# Side-chain replacements in a nanobody against a nucleotidyltransferase domain

How can a binder cover a surface where nonpolar side chains lie among charged groups and exposed backbone? Burying the former is favorable, but polar atoms that lose their water need new partners. This problem is posed by a polymerase beta nucleotidyltransferase domain-containing protein from Candidatus Berkelbacteria. All structures and outcomes here are computed, and none has been confirmed by experiment.

Target sequence: MNLSQIKKKVIPILKSRQIAKAAIFGSYADRSSNKQSDIDILIDFGKNKHKKSLLDLIGLEQELTDATQTKVDLITYGSIYPPLKETIAKQQKTIL

Starting nanobody: EVQLVESGGGLVQAGGSLRLSCVASGISYRSKEIAWYRQPPGNERDWVATILLSVSYYADSVKGRFTVSRDNAKNTLYLQMNSLEPEDTATYYCWDYQLKIWGQGTLVTVSS

Here is the predicted structure of the unmutated complex.
């Protein structure tokens, strides 16, 4: 599955969940992915982040996995160690 | 309940190598952002390296000498430490950013 196909499946689901910001990260962003690679996605719940739980993240992760037929790993930008955020911004590929 | 357990510390001569392990219990749990920190004697904990999903990041003081990796099948994070210096002497801890838990630590002593 290429990045364009991933975006087609992922973006509608992210929008339906009112996700403010999302990017592809890791091997799919740097084009080193293989058939065993997880789809790594960074998300931001925006103004709703304080209302979201780990269960919401796990539920979204499962829904994206089902849609792409590939294991999706989600992490929020807020969970990232702050000094790494600038480096990650250079490496990520924005999709939403 | 998830616990982190570090191992592999010990006494090593300067220029030597050690490999540390951090094992997460709870086999179904997979850490998404997990790090190595170290606490030199009488000092605060300093960040050493982080693996975020599939990508690794390093503090400048260890870049090129230390490598972080993981084995998802064993739910284990590794820290390969090469070209060790006496200033690397510290208790090394792993930290899970999602669960906000520390391991108990493993002592590394580098002698000149």

Numbering is sequential along each chain, without an antibody scheme. Replacements are always in the nanobody, whose binding loops are CDR1 to CDR3. Each design is made from and compared with the reference, the best design so far, initially the starting nanobody.

Design 1. In CDR2, Tyr57 lies against target Leu84, Thr87, Ile88 and Gln91, hydrogen bonding to the last. What does Y57L do? Prediction: Computed binding goes up, and this becomes the reference. Leucine gives up the hydrogen bond and meets target Tyr81, Pro83 and Leu84, while nanobody Tyr29 gains target Leu54. These nonpolar contacts may repay the lost bond in this setting.

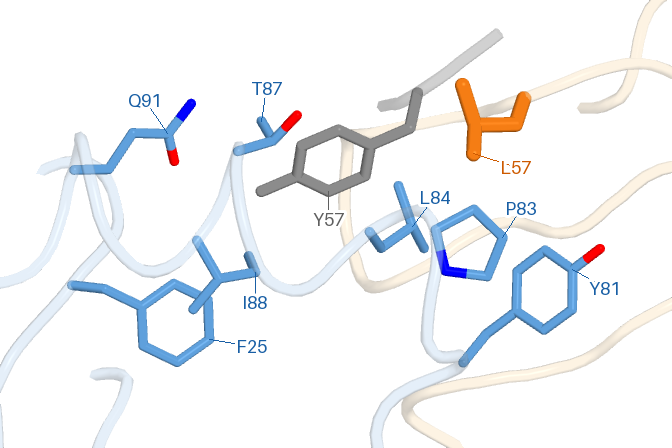
Y57L near target Tyr81, Pro83, Leu84 and Gln91, with the old side chain gray, the new one orange and target residues blue. These views use one predicted model apiece and draw its polar contacts as dashes; a bond that most other predictions lack is treated as absent in the text.

Design 2. Leu53 in CDR2 touches target Phe25, Asp40 and Ile75, and Gln98 in CDR3 touches target Ser79. What follows from L53F with Q98E? Prediction: Computed binding goes up sharply, and both replacements are kept. Phe53 extends to target Leu42 and Asp73. Glu98 reaches target Leu57 and hydrogen bonds to target Thr76 and Ser79. A broader ring and a carboxylate that accepts hydrogen bonds could both contribute.

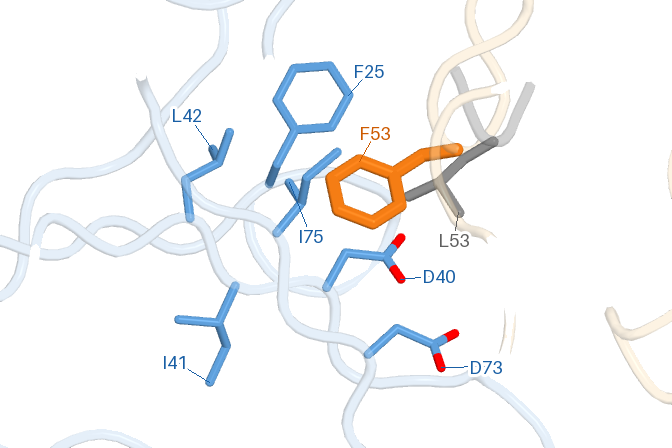
L53F among target Phe25, Asp40, Leu42, Asp73 and Ile75.

Design 3. Leu52 in CDR2 sits among target Ile75, Ile80, Leu84 and Ile88. How does the isomeric replacement L52I fare? Prediction: Computed binding goes down. Isoleucine loses target Leu84, and nanobody Glu33 loses target Ile75. Branching nearer the backbone may fit less well with these particular neighbors.

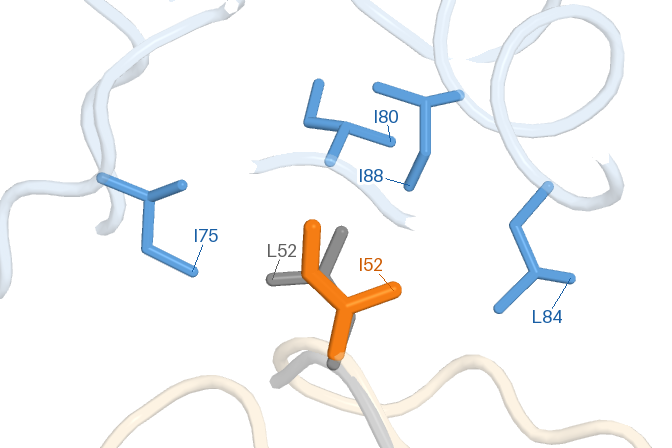
L52I with target Ile75, Ile80, Leu84 and Ile88.

Design 4. In CDR1, Ser28 grazes target Ile58, while Glu33 contacts target Ile75, Ile80 and Tyr81 and hydrogen bonds to the Tyr81 backbone. What happens with S28Y and E33F? Prediction: Computed binding goes down sharply. Tyr28 remains marginal. Phe33 adds target Ser79 and Leu84 but cannot make the hydrogen bond. Covering polar backbone with a nonpolar ring may be costly, although the two effects are not separated.

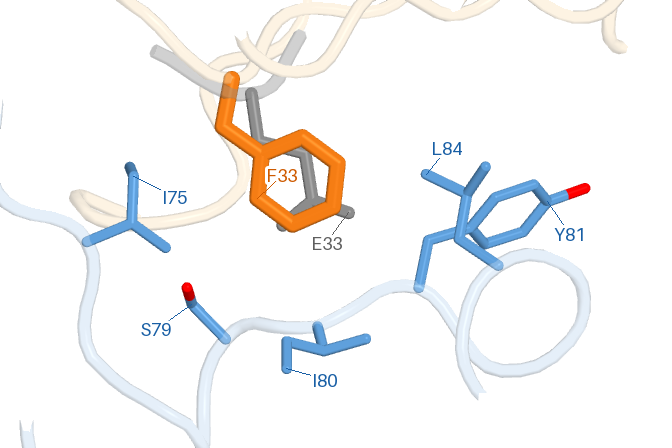
E33F beside target Ile75, Ser79, Ile80, Tyr81 and Leu84.

Design 5. Tyr29 in CDR1 rests on target Leu54, and Tyr97 in CDR3 on target Ser79 and Tyr81. What comes of Y29L with Y97R? Prediction: Computed binding goes down steeply, and the complex cannot be modelled reliably. Two rings are gone and a positive charge is added, but no dependable contacts show which matters.

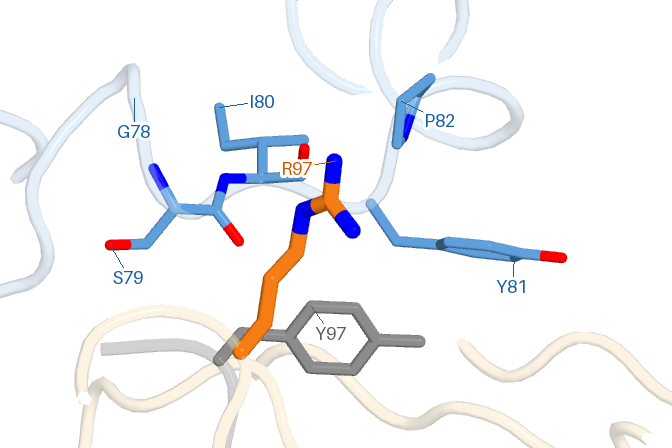
Y97R laid onto the earlier design's pose, near target Ser79, Ile80 and Tyr81.

Design 6. Ile34 in CDR1 has no lasting target partner, Leu52 meets the nonpolar cluster around target Ile80, and Tyr97 touches target Ser79 and Tyr81. How do I34M, L52I and Y97A fare together? Prediction: Again computed binding goes down sharply, with the nanobody's placement uncertain. L52I alone is already unfavorable in this reference, but the larger loss cannot be assigned to one replacement.

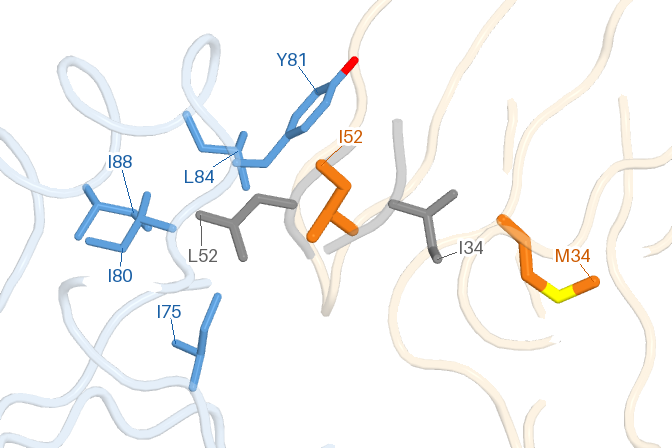
L52I and I34M near target Ile75, Ile80, Tyr81, Leu84 and Ile88.

Design 7. Thr50 in CDR2 touches target Tyr81. What is the effect of T50S, which removes a methyl group? Prediction: Computed binding goes down by a large margin. Serine still touches target Tyr81, and only the contact of nanobody Lys32 with target Leu74 disappears. The contacts hardly explain so large a loss; threonine's branch may help shape CDR2.

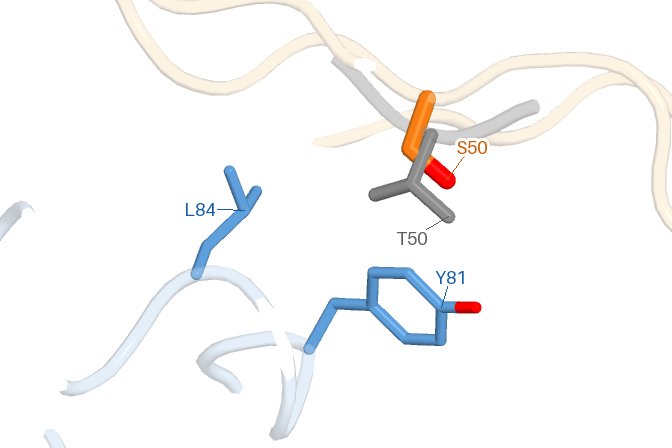
T50S beside target Tyr81 and Leu84.

Design 8. Glu33 hydrogen bonds to the backbone of target Tyr81, a residue that nanobody Leu57 and Tyr97 also touch. What do E33N, L57Y and Y97A do together? Prediction: Computed binding goes up, and all three enter the reference. The nanobody shifts. Asn33 hydrogen bonds to the side chain and backbone of target Ser79, Tyr57 regains its bond to target Gln91, and Ala97 touches Ser79. Nanobody Trp47 and Thr50 now meet target Leu84. The gain may belong to the whole rearrangement, so tyrosine need not beat leucine on its own.

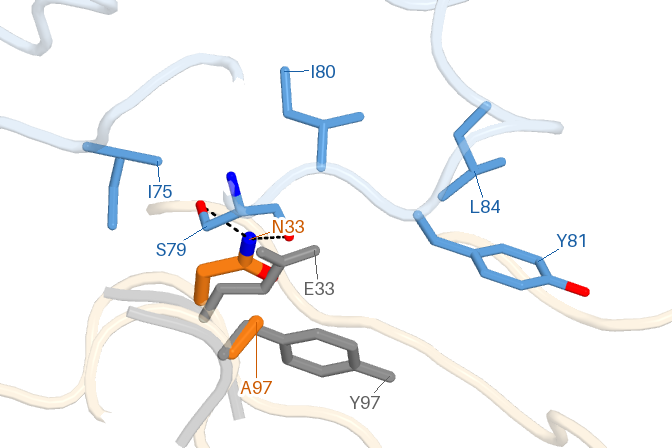
E33N and Y97A near target Ile75, Ser79, Ile80 and Tyr81.

Design 9. Asn33 bonds to target Ser79, and Phe53 covers target Phe25, Asp40, Leu42 and Asp73 through Ile75. What if N33E and F53L restore the starting residues? Prediction: Computed binding goes down sharply, and no trustworthy arrangement emerges. Both residues are tolerated in earlier designs, so their suitability probably depends on their surroundings.

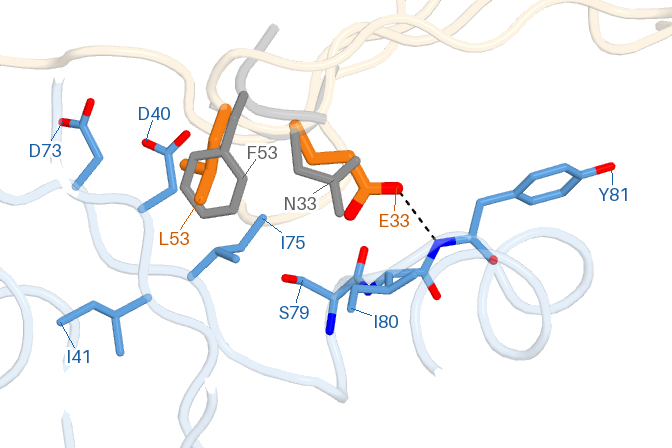
F53L and N33E near target Asp40, Asp73, Ile75, Ser79 and Tyr81.

Design 10. Asn33 also touches target Ile75, part of the strand surface beneath Phe53. What results from N33A with F53L? Prediction: Computed binding goes down a long way. Ala33 only brushes target Ser79, Leu53 loses target Phe25, Leu42 and Leu74, and nanobody Glu98 loses its bond to the target Thr76 backbone. Both polar anchoring and nonpolar coverage appear to suffer.

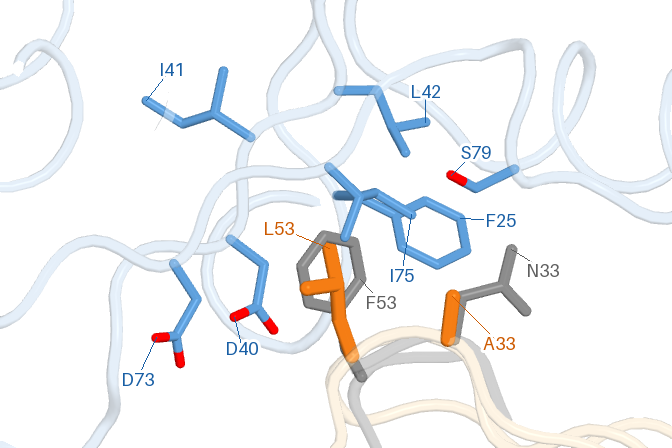
F53L and N33A with target Phe25, Asp40, Leu42, Ile75 and Ser79.

Design 11. Phe53 spans the target strands carrying Asp40, Leu42 and Asp73 through Ile75. What does F53L do alone? Prediction: Computed binding goes down. Leucine misses target Leu42 and Leu74, suggesting that the ring fills this surface better. The loss is smaller than in designs 9 and 10, which implies that replacing Asn33 carries its own cost.

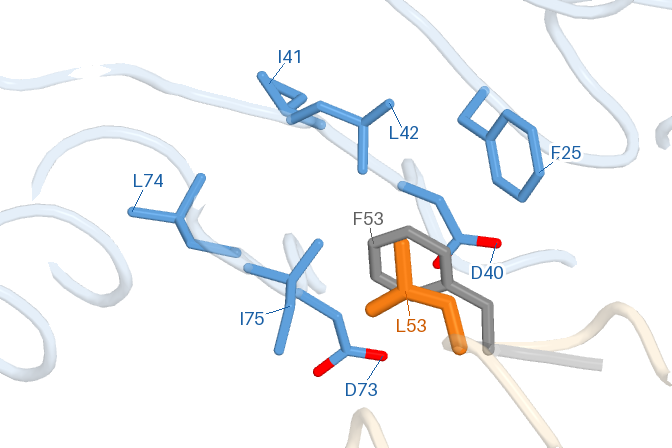
F53L with target Phe25, Asp40, Leu42, Leu74 and Ile75.

Design 12. Glu98 contacts target Leu57 and hydrogen bonds to target Ser79 and to the side chain and backbone of Thr76. How does E98V compare? Prediction: With valine, computed binding goes down. The short, nonpolar side chain makes none of these bonds and merely skims target Leu54. Glutamate's reach and accepting oxygens probably both count.

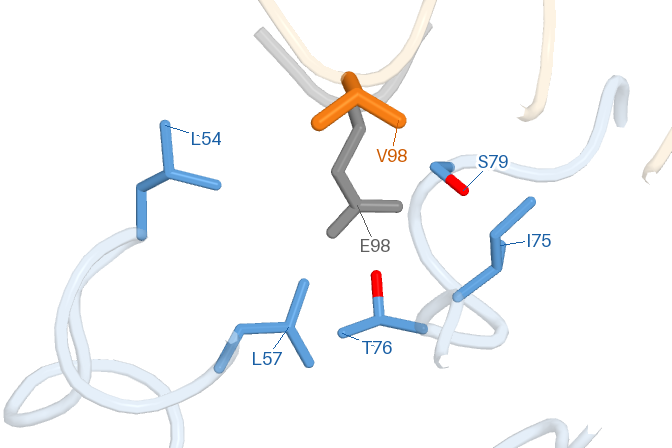
E98V near target Leu54, Leu57, Thr76 and Ser79.

Design 13. Phe53 lies across the target's strands, while Tyr57 touches target Leu84 and bonds to Gln91. What follows from F53G with Y57R? Prediction: Computed binding goes down sharply. The nanobody moves, and Gly53 scarcely reaches target Asp40, Asp73 and Ile75. Arg57 keeps target Leu84 and bonds to Thr87 instead. Stripping away the Phe53 ring is a likely cost, though arginine may add to it.

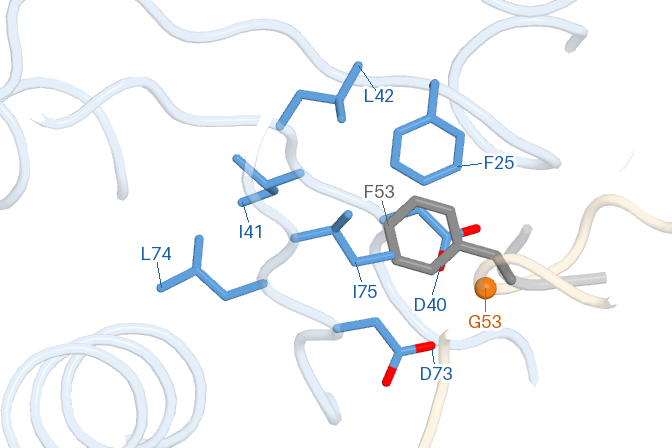
F53G with target Phe25, Asp40, Leu42, Asp73 and Ile75.

Design 14. Asn33 and Glu98 both hydrogen bond to target Ser79, and Glu98 also to target Thr76. What happens when N33Q lengthens one and E98D shortens the other? Prediction: Computed binding goes down steeply. Gln33 bonds to the backbone of target Ser79 and Tyr81 but loses the Ser79 hydroxyl, while Asp98 makes only glancing contact. The functional groups are unchanged, so length seems important at one or both positions.

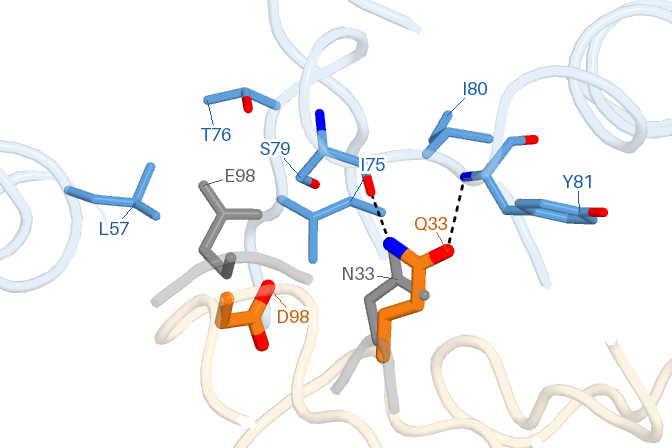
N33Q and E98D near target Thr76, Ser79 and Tyr81.

Design 15. Leu52 touches target Phe25, Ile75 and Ile88, Phe53 covers the adjoining strands, and Glu98 bonds to target Thr76 and Ser79. What do L52R, F53H and E98D do? Prediction: Computed binding goes down sharply, leaving no credible model of the complex. A charge in the nonpolar cluster, a more polar ring and a shorter acid are all plausible causes.

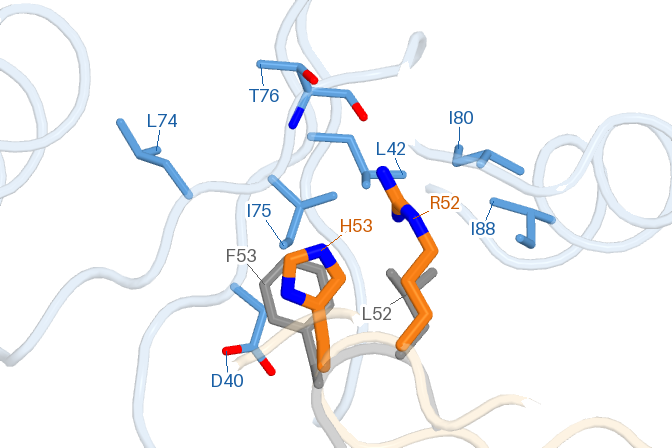
F53H and L52R laid onto the earlier design's pose, near target Asp40, Leu42, Ile75 and Ile88.

Design 16. In CDR2, Leu52 contacts target Phe25, Ile75 and Ile88, whereas Ser56 has no consistent partner. How does L52I fare with S56T? Prediction: Computed binding goes up, making this the reference. Ile52 touches the same residues only lightly, and Thr56 still has no regular contact. Nanobody Tyr29 regains target Leu54, and nanobody Arg30 a salt bridge to target Asp73. The replaced residues' contacts do not explain the gain; the contrast with design 3 may reflect Thr56 or the shifted pose.

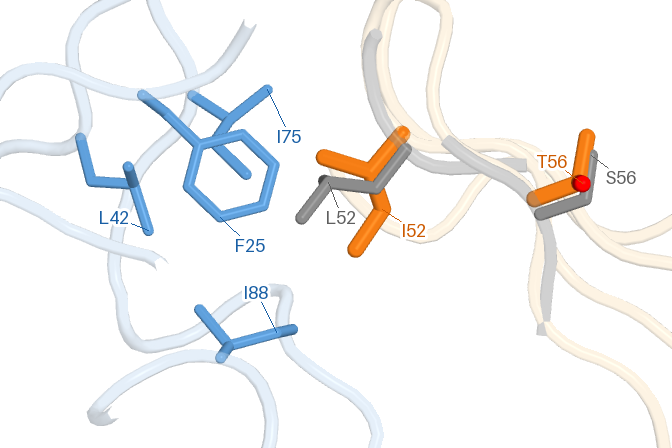
L52I and S56T near target Phe25, Leu42, Ile75 and Ile88.

Design 17. Thr50 now rests against target Leu84. What does T50A do? Prediction: Computed binding goes down sharply. Alanine touches target Tyr81 instead. Nanobody Asn33 gains bonds to that tyrosine, but nanobody Tyr57 and Glu98 lose contacts with target Gln91 and Thr76, respectively. Taken with T50S, this suggests that threonine's branched shape helps position the surrounding interface.

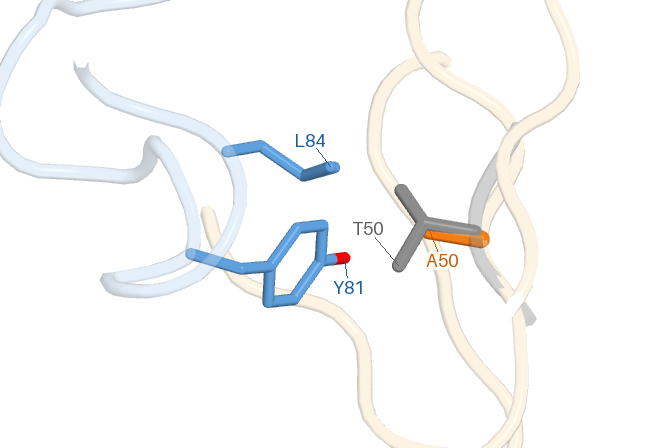
T50A beside target Tyr81 and Leu84.

Design 18. Phe53 touches target Phe25, Asp40 and Asp73 through Ile75, while Tyr57 meets target Leu84 and Ile88 and bonds to Gln91. What comes of F53Y with Y57I? Prediction: Computed binding goes down. Tyr53 hydrogen bonds to the backbone of target Ile41 and Asp73, but Ile57 contacts only target Tyr81 and Leu84. Nanobody Lys32 trades its salt bridge with target Glu61 for one with Asp38. The new bonds may not repay the losses, although neither replacement is isolated.

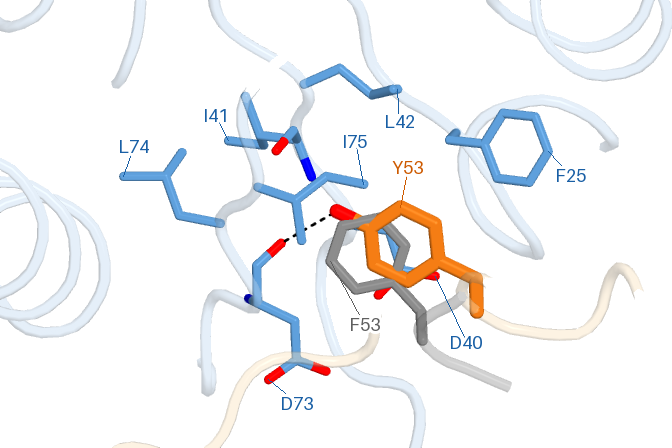
F53Y among target Phe25, Asp40, Ile41, Asp73 and Ile75.

Design 16 is the best overall, with a confidently modelled interface and computed binding far above the start. It carries E33N, L52I, L53F, S56T, Y97A and Q98E, with position 57 back to tyrosine.

Final nanobody: EVQLVESGGGLVQAGGSLRLSCVASGISYRSKNIAWYRQPPGNERDWVATIIFSVTYYADSVKGRFTVSRDNAKNTLYLQMNSLEPEDTATYYCWDAELKIWGQGTLVTVSS

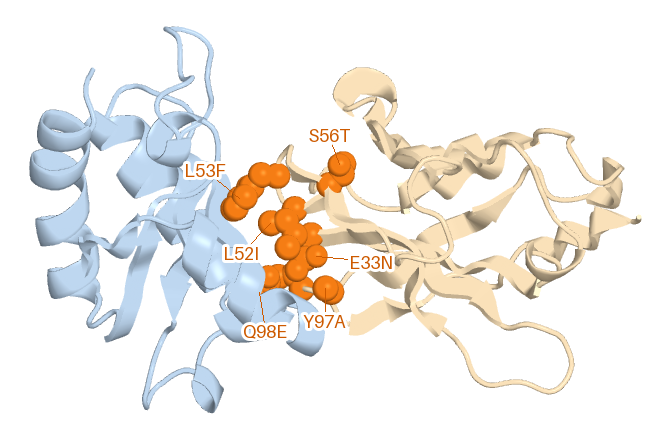
The final complex, with the target pale blue, the nanobody pale orange and side chains that differ from the start as orange spheres.

The predictions favor a binder with broad nonpolar coverage and polar side chains of the right length. At nanobody position 53, they favor phenylalanine across target Phe25, Asp40 and Asp73 through Ile75. Target Thr76 and Ser79 call for hydrogen-bonding partners, supplied by Glu98 and Asn33. Position 50 needs threonine, beside target Leu84, in preference to serine or alanine.

Other preferences depend on context: leucine or isoleucine at 52, alanine at 97 alongside Asn33, and tyrosine at 57 reaching target Gln91. Nanobody Arg30 pairs with target Asp38 and Asp73, Lys32 with target Glu61, and Trp47 covers target Tyr81 and Leu84, though these three are never varied.

The predictions argue against shrinking positions 50 or 53 and against removing the polar group at 33 or 98. Combinations that alter the lengths at 33 and 98, or put arginine at 52, 57 or 97, also fare poorly, with the individual causes unresolved.